# Fitting a Helical Binder to TerB: An Oily Groove with a Charged Rim

The target is the tellurite resistance protein TerB from Rhodanobacteraceae. Its binding site poses a mixed problem: greasy and aromatic side chains lie between helices, while arginines, an acidic loop and small polar residues surround them. A binder must cover the oily part without burying charge badly, and still satisfy the rim.

Target sequence: MTIQPKSYIEIAWNAIKVFSNDGTVDESELNFLLGLALRDQIIDADEKRVLAGIFERAEADSRLSATVRERIQEARRRHQIGQ

Starting binder sequence: MLKRELLETAEILKEMAKDFLRRIDPSDRIGKKIVRHVRRHIRKYERAINKGKFQRAKRLAKILRIQVEYIEDAWGFDYSFAVYHLRLVEERVN

Predicted complex (target, then binder):
Amino acid sequence: MTIQPKSYIEIAWNAIKVFSNDGTVDESELNFLLGLALRDQIIDADEKRVLAGIFERAEADSRLSATVRERIQEARRRHQIGQ
Amino acid sequence: MLKRELLETAEILKEMAKDFLRRIDPSDRIGKKIVRHVRRHIRKYERAINKGKFQRAKRLAKILRIQVEYIEDAWGFDYSFAVYHLRLVEERVN
């Protein structure tokens, strides 16, 4: 029986691919990762945990654009993703 | 850091990859893709060390640490030993 992957697993795999290139995320990549989480219109606790890690690692990189940094802050507020 | 210590980190990562593969569901296609992806980067890391390309090895250690941390986030497994050794490579390679 083939098991459908949980959405937070798909998010983590795509984050691994994105960060394996140059270690940062652009706006298009951020929107894609958020879109995966929002397919069900609810971001559950597992998805929040994975997204929080994505945001933290993106924010730690000085190359992150101000626009993407602002989008991350907005996503944290809108979807209650800590910290 | 000594070359021997850098290669010991590679062995720690290989054991972590074996453990991860053993613990995930045999039908988990994404988990298997992640294992292949991680193992590819471990090989690149080893090759960089063996060729004396220590700045490349440092960059690969960062990539590997981030990959392991996403695995921890997603599966909840404790790979802090691997993360610790990768941080040492990142911090101590000039």

The binder uses two helices. Helix 2 runs along target Trp13, with Ile30, Lys33, Ile34 and His37 all touching it. Helix 3 carries Ile63, Ile66, Gln67, Glu69, Tyr70 and Asp73 across target Ser20, Phe19, Ile16 and Arg57. All structures and effects here are computed from models of the interface; none is measured. Each variant is compared with the template, the best design so far.

## The Arg57 Rim and the Ser20 Corner

Problem: Binder Glu69 forms a salt bridge with target Arg57. What happens when the charge goes but the polarity stays, with Glu69 to Gln?

Solution: Predicted binding is stronger, and Gln69 enters the template. It hydrogen-bonds to Arg57 and packs against it, while binder Lys62 now sits near target Arg63, a like charge. These contacts show a salt bridge exchanged for a hydrogen bond, but do not explain the gain.

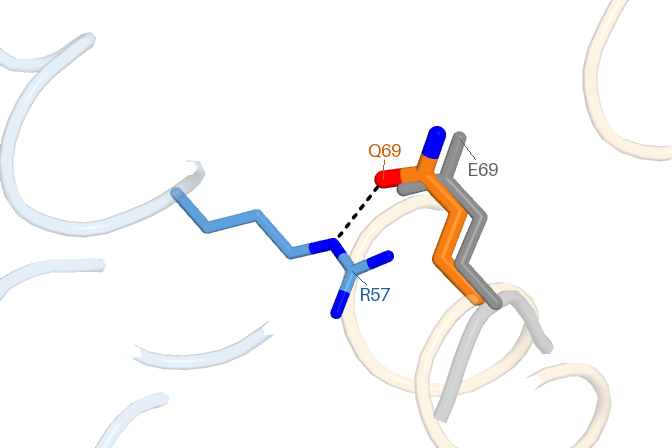
Glu69 to Gln beside target Arg57, with the old side chain gray, the new one orange and the target residue blue. Here and below, any dashes link polar atoms that lie close in one sampled model; only those that persist from model to model count as bonds in the text.

Problem: Binder Ile63 packs on target Ser20, near the loop. Can a larger aromatic ring reach further, with Ile63 to Tyr?

Solution: This variant is expected to be a far weaker binder, so the template keeps Ile63. Tyr63 only grazes target Phe19, Ser20, Asp22 and Gly23. Its size probably suits this corner poorly.

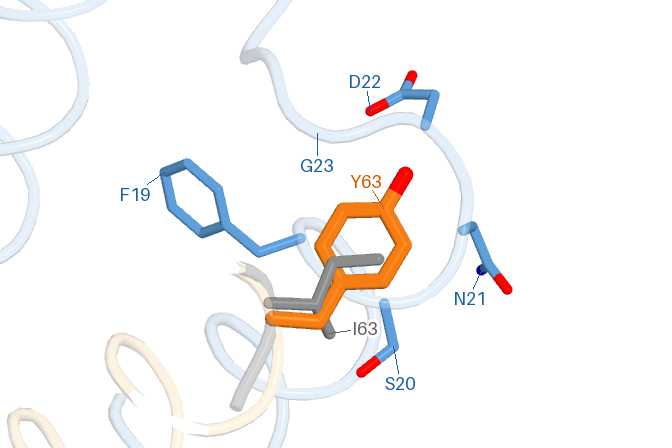
Ile63 to Tyr near target Phe19, Ser20, Asn21, Asp22 and Gly23.

Problem: Binder Ile66 packs on target Phe19 and Arg57, and Gln69 holds Arg57. How does the site respond to two charged replacements together, Ile66 to Lys and Gln69 to Asp?

Solution: Predicted affinity is far lower, and neither mutation is kept. The model finds no dependable bound arrangement, so there are no new contacts to interpret. Placing a lysine near Phe19 and Arg57 is a plausible cause, but the pair cannot be separated.

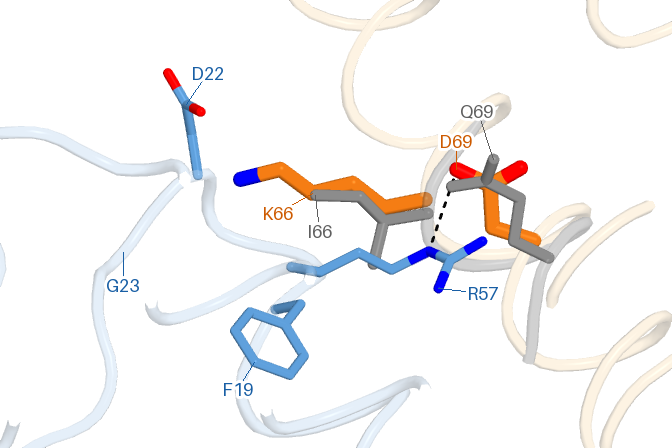
Ile66 to Lys and Gln69 to Asp near target Phe19, Asp22, Gly23 and Arg57.

## The Core of Helix 3

Problem: Binder Ile66 covers target Phe19 and Arg57, while Ala74 lightly touches Tyr8, Ile9, Ala12, Arg49 and Val50 of the target. Do small changes in hydrophobic size matter, with Ile66 to Val and Ala74 to Val?

Solution: Predicted binding is far weaker, and the template stays as it was. Again the model gives no reliable placement. Valine is smaller than isoleucine and bulkier than alanine, so either a lost contact or crowding could be responsible.

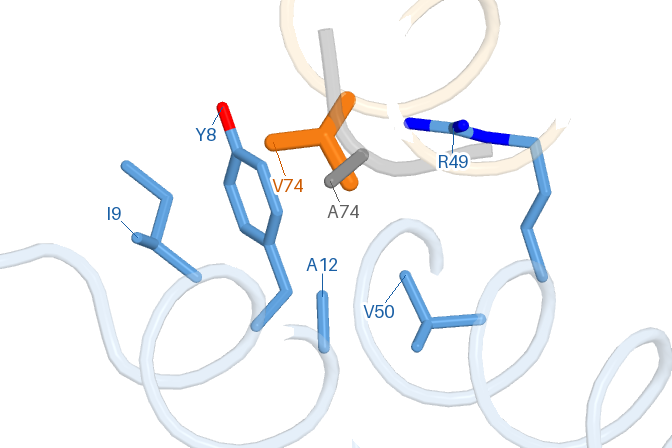
Ala74 to Val near target Tyr8, Ile9, Ala12, Arg49 and Val50.

Problem: Binder Tyr70 packs on target Ala15, Ile16, Phe19, Ile54 and Arg57. Can a long, positively charged side chain take its place, with Tyr70 to Arg?

Solution: The variant is expected to be a much weaker binder, and Tyr70 remains. No trustworthy bound pose emerges. The likely reason is charge: arginine is a poor match for this mostly apolar pocket, and target Arg57 is also positive.

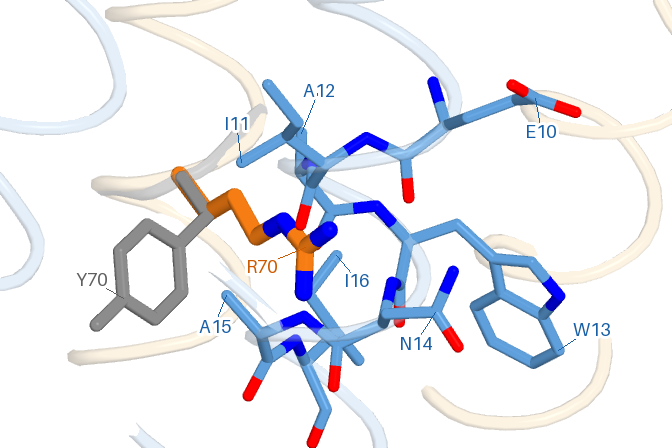
Tyr70 to Arg, laid onto the earlier design's pose, near target Glu10, Ile11, Ala12, Trp13, Asn14, Ala15 and Ile16.

Problem: Binder Lys33 packs on target Trp13, and Ala74 lies lightly against the target's helices. What follows from reversing one charge and adding another, with Lys33 to Glu and Ala74 to Lys?

Solution: Predicted affinity drops sharply, and both mutations are left out. The model does not settle on a bound position. Lysine is much larger than alanine and may not fit at 74, but the variant cannot show which mutation does the harm.

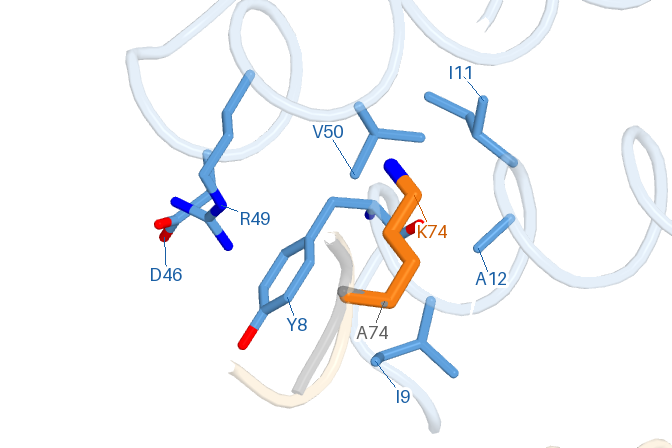
Ala74 to Lys, laid onto the earlier design's pose, near target Tyr8, Ile9, Ile11, Ala12, Asp46, Arg49 and Val50.

## The Outer Contacts and the Arg49 Side

Problem: Binder His41 just brushes target Ser20, and binder Trp75 packs on target Ile9. Can different aromatic rings serve these edges, with His41 to Phe and Trp75 to Tyr?

Solution: Predicted binding is improved, and both mutations join the template. Phe41 now packs on Ser20, while Tyr75 keeps the contact with Ile9. The fuller contact from Phe41 may help, though the two mutations are not tested apart.

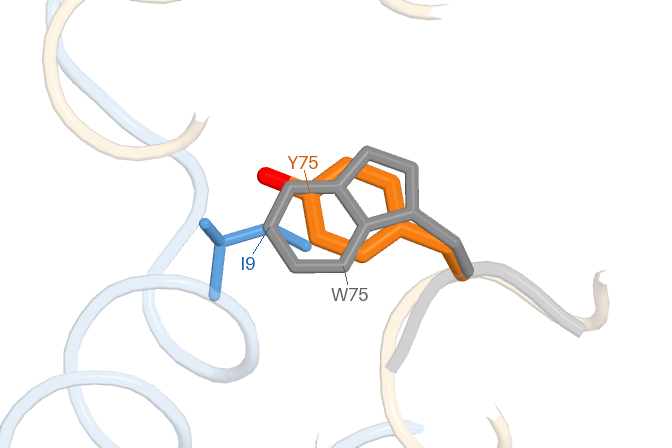
Trp75 to Tyr beside target Ile9.

Problem: Binder Tyr70 fills the apolar pocket. Asp73 forms a salt bridge with target Arg57, and its backbone hydrogen-bonds to target Arg49. Are the tyrosine hydroxyl and the acid needed, given Tyr70 to Phe and Asp73 to Ala?

Solution: Predicted binding is essentially unchanged, so the template keeps Tyr70 and Asp73. Phe70 holds the old contacts and adds Val50 and Gly53. Ala73 keeps the backbone bond but loses the salt bridge, as does Lys62 with target Asp61. The retained apolar packing may offset these losses.

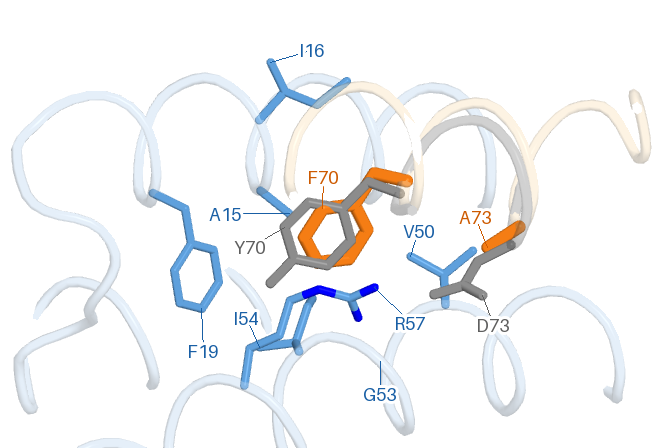
Tyr70 to Phe and Asp73 to Ala near target Ala15, Ile16, Phe19, Val50, Gly53, Ile54 and Arg57.

Problem: Asp73 still bridges to target Arg57. Can an aromatic ring do more here, with Asp73 to Tyr?

Solution: Predicted affinity is far lower, and Asp73 stays. The backbone bond to Arg49 survives and Tyr73 packs on target Gly53, but Tyr70 loses its packing on Arg57 and Lys62 its salt bridge with Asp61. Since the alanine variant also lacks the acid, bulk is the likelier problem.

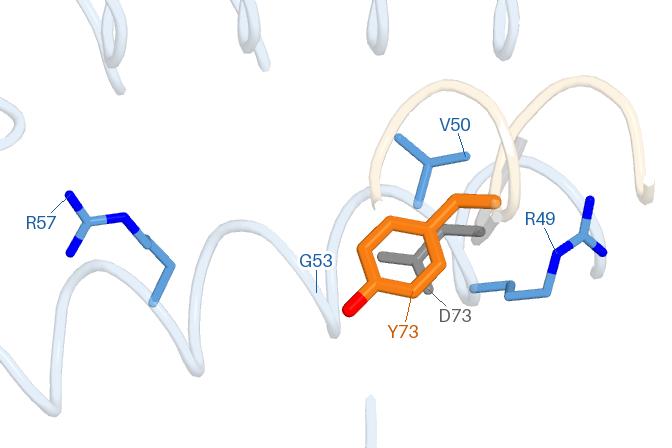
Asp73 to Tyr near target Arg49, Val50, Gly53 and Arg57.

Problem: Asp73 is acidic and faces target arginines. What does the opposite charge do, with Asp73 to Lys?

Solution: The variant is predicted to bind far more weakly, and the template is unchanged. Lys73 keeps the backbone bond to Arg49 and packs on Gly53, while the salt bridges to Arg57 and from Lys62 to Asp61 disappear. As with tyrosine, a large side chain seems unwelcome, and the positive charge may add to the cost.

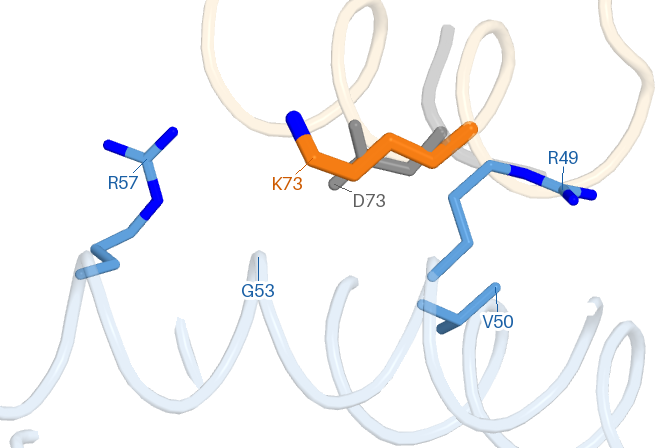
Asp73 to Lys near target Arg49, Val50, Gly53 and Arg57.

## Back to the Loop and the Pocket

Problem: Binder Ile63 packs on target Ser20 beside exposed loop backbone. Is a side chain that can hydrogen-bond a better choice, with Ile63 to Glu?

Solution: Predicted binding is much weaker, and Ile63 is retained. Glu63 does bond to the backbone of target Asn21 and Asp22, and it packs on Asn21. However, Lys62 loses its salt bridge with Asp61, and Gln67 its hydrogen bond to Ser20. The new bonds probably do not repay those losses.

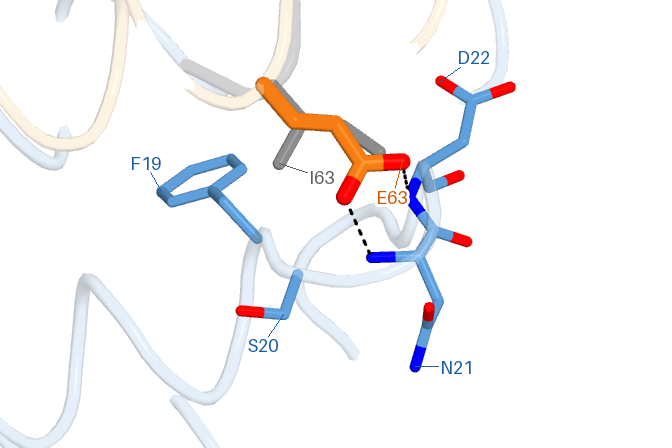
Ile63 to Glu near target Phe19, Ser20, Asn21 and Asp22.

Problem: Binder Tyr70 spans target Ala15, Ile16, Phe19, Ile54 and Arg57. Would a compact aliphatic side chain suffice, with Tyr70 to Leu?

Solution: Predicted binding is far stronger, and Leu70 enters the template. It packs on Ala15, Ile16 and Ile54, giving up Phe19 and Arg57, while Ile66 gains contact with target Gly23. Binder Arg65 comes near Arg57, a like charge. A purely apolar side chain probably suits the greasy pocket better, even with fewer contacts.

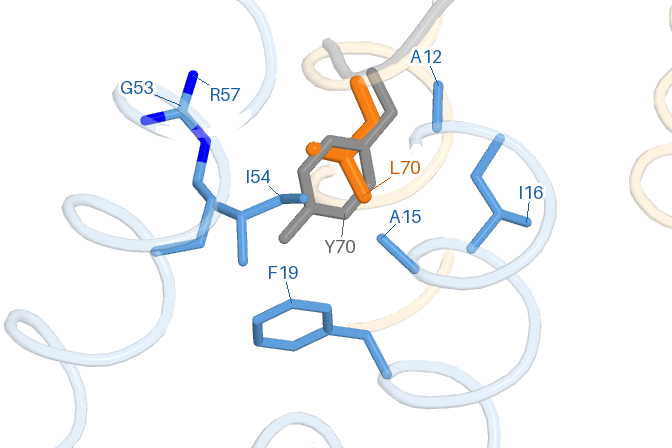
Tyr70 to Leu near target Ala12, Ala15, Ile16, Phe19, Gly53, Ile54 and Arg57.

## Polar Positions Around the Core

Problem: Binder Lys33 packs on target Trp13. Does the kind of positive side chain matter, with Lys33 to Arg?

Solution: Predicted affinity is about the same, and Lys33 stays. Arg33 also packs on Trp13, so both long, positive side chains seem to do the same job.

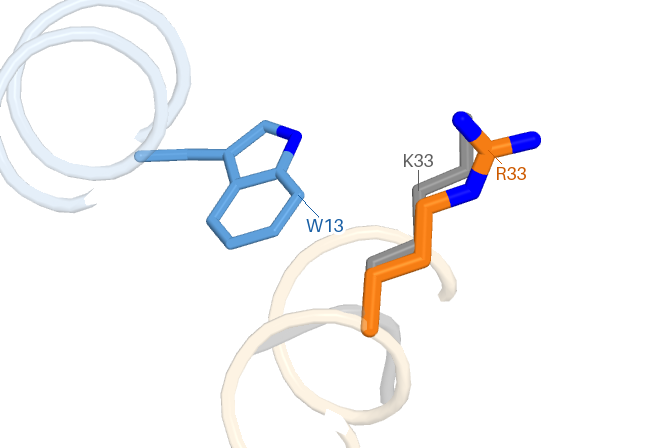
Lys33 to Arg beside target Trp13.

Problem: Gln69 packs on target Arg57 and hydrogen-bonds to it. Does restoring the acid change anything now, with Gln69 to Glu?

Solution: Predicted binding is unchanged, and the template keeps Gln69. Glu69 packs on Arg57 and regains the salt bridge. In this setting, the two kinds of polar contact appear interchangeable.

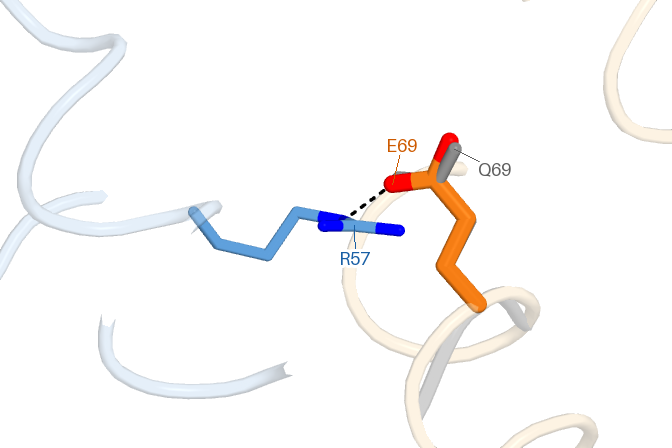
Gln69 to Glu beside target Arg57.

Problem: Is any polar bond to target Arg57 needed from this position, given Gln69 to Phe?

Solution: The variant is expected to bind about as well as the template, which keeps Gln69. Phe69 has no hydrogen bond but still packs on Arg57, and that shared packing may be enough.

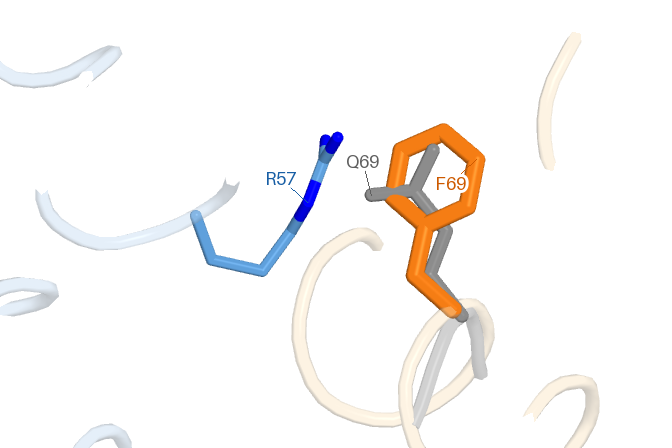
Gln69 to Phe beside target Arg57.

Problem: Binder Gln67 packs on target Ile16 and hydrogen-bonds to Ser20. How much depends on that bond, with Gln67 to Ala?

Solution: Hardly anything changes in predicted affinity, and Gln67 remains. Ala67 still packs on Ile16 but loses the bond. Lys62 gains contact with target Gly23 as Ile66 loses it. The bond to Ser20 seems to contribute little by itself.

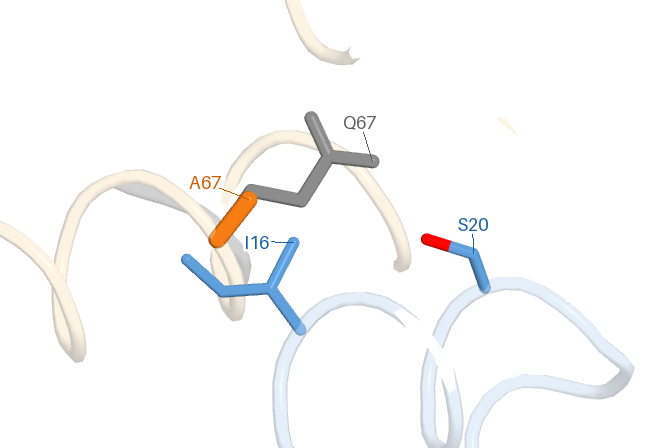
Gln67 to Ala near target Ile16 and Ser20.

## The Assembled Interface

The best design is the last template, carrying His41 to Phe, Glu69 to Gln, Tyr70 to Leu and Trp75 to Tyr. Its predicted binding is far stronger than that of the starting binder.

Final binder sequence: MLKRELLETAEILKEMAKDFLRRIDPSDRIGKKIVRHVRRFIRKYERAINKGKFQRAKRLAKILRIQVQLIEDAYGFDYSFAVYHLRLVEERVN

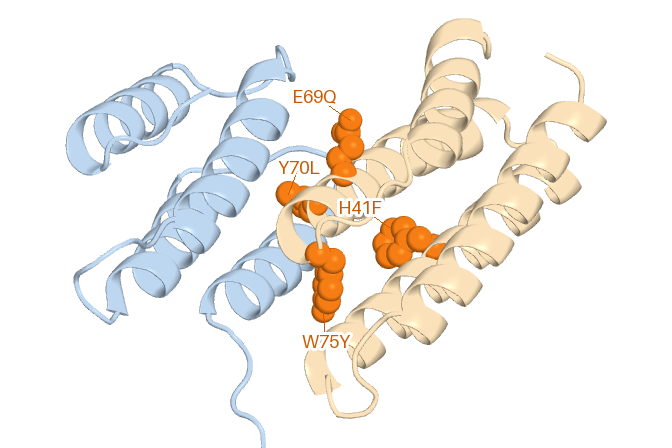
The whole final complex, with the target pale blue, the binder pale orange and the side chains that differ from the start shown as orange spheres.

## What This Target Wants from a Binder

The predictions favor an apolar center. Position 70 does best with leucine, facing target Ala15, Ile16 and Ile54; arginine is to be avoided there. Position 63 favors isoleucine over tyrosine or glutamate. Isoleucine at 66 is the safe choice, although its replacements were only tried alongside others.

Around that center, needs differ. Position 33 accepts lysine or arginine against target Trp13; glutamate is suspect, but was only tried with a second mutation. Position 69 tolerates glutamine, glutamate or phenylalanine over Arg57, and position 67 tolerates alanine. Position 73 should avoid the bulk of tyrosine or lysine; aspartate works, and alanine appears acceptable when paired with phenylalanine at 70. Small alanine at 74 is prudent, though not proven essential. Phenylalanine at 41 and tyrosine at 75 are favored as a pair, with their separate shares unknown.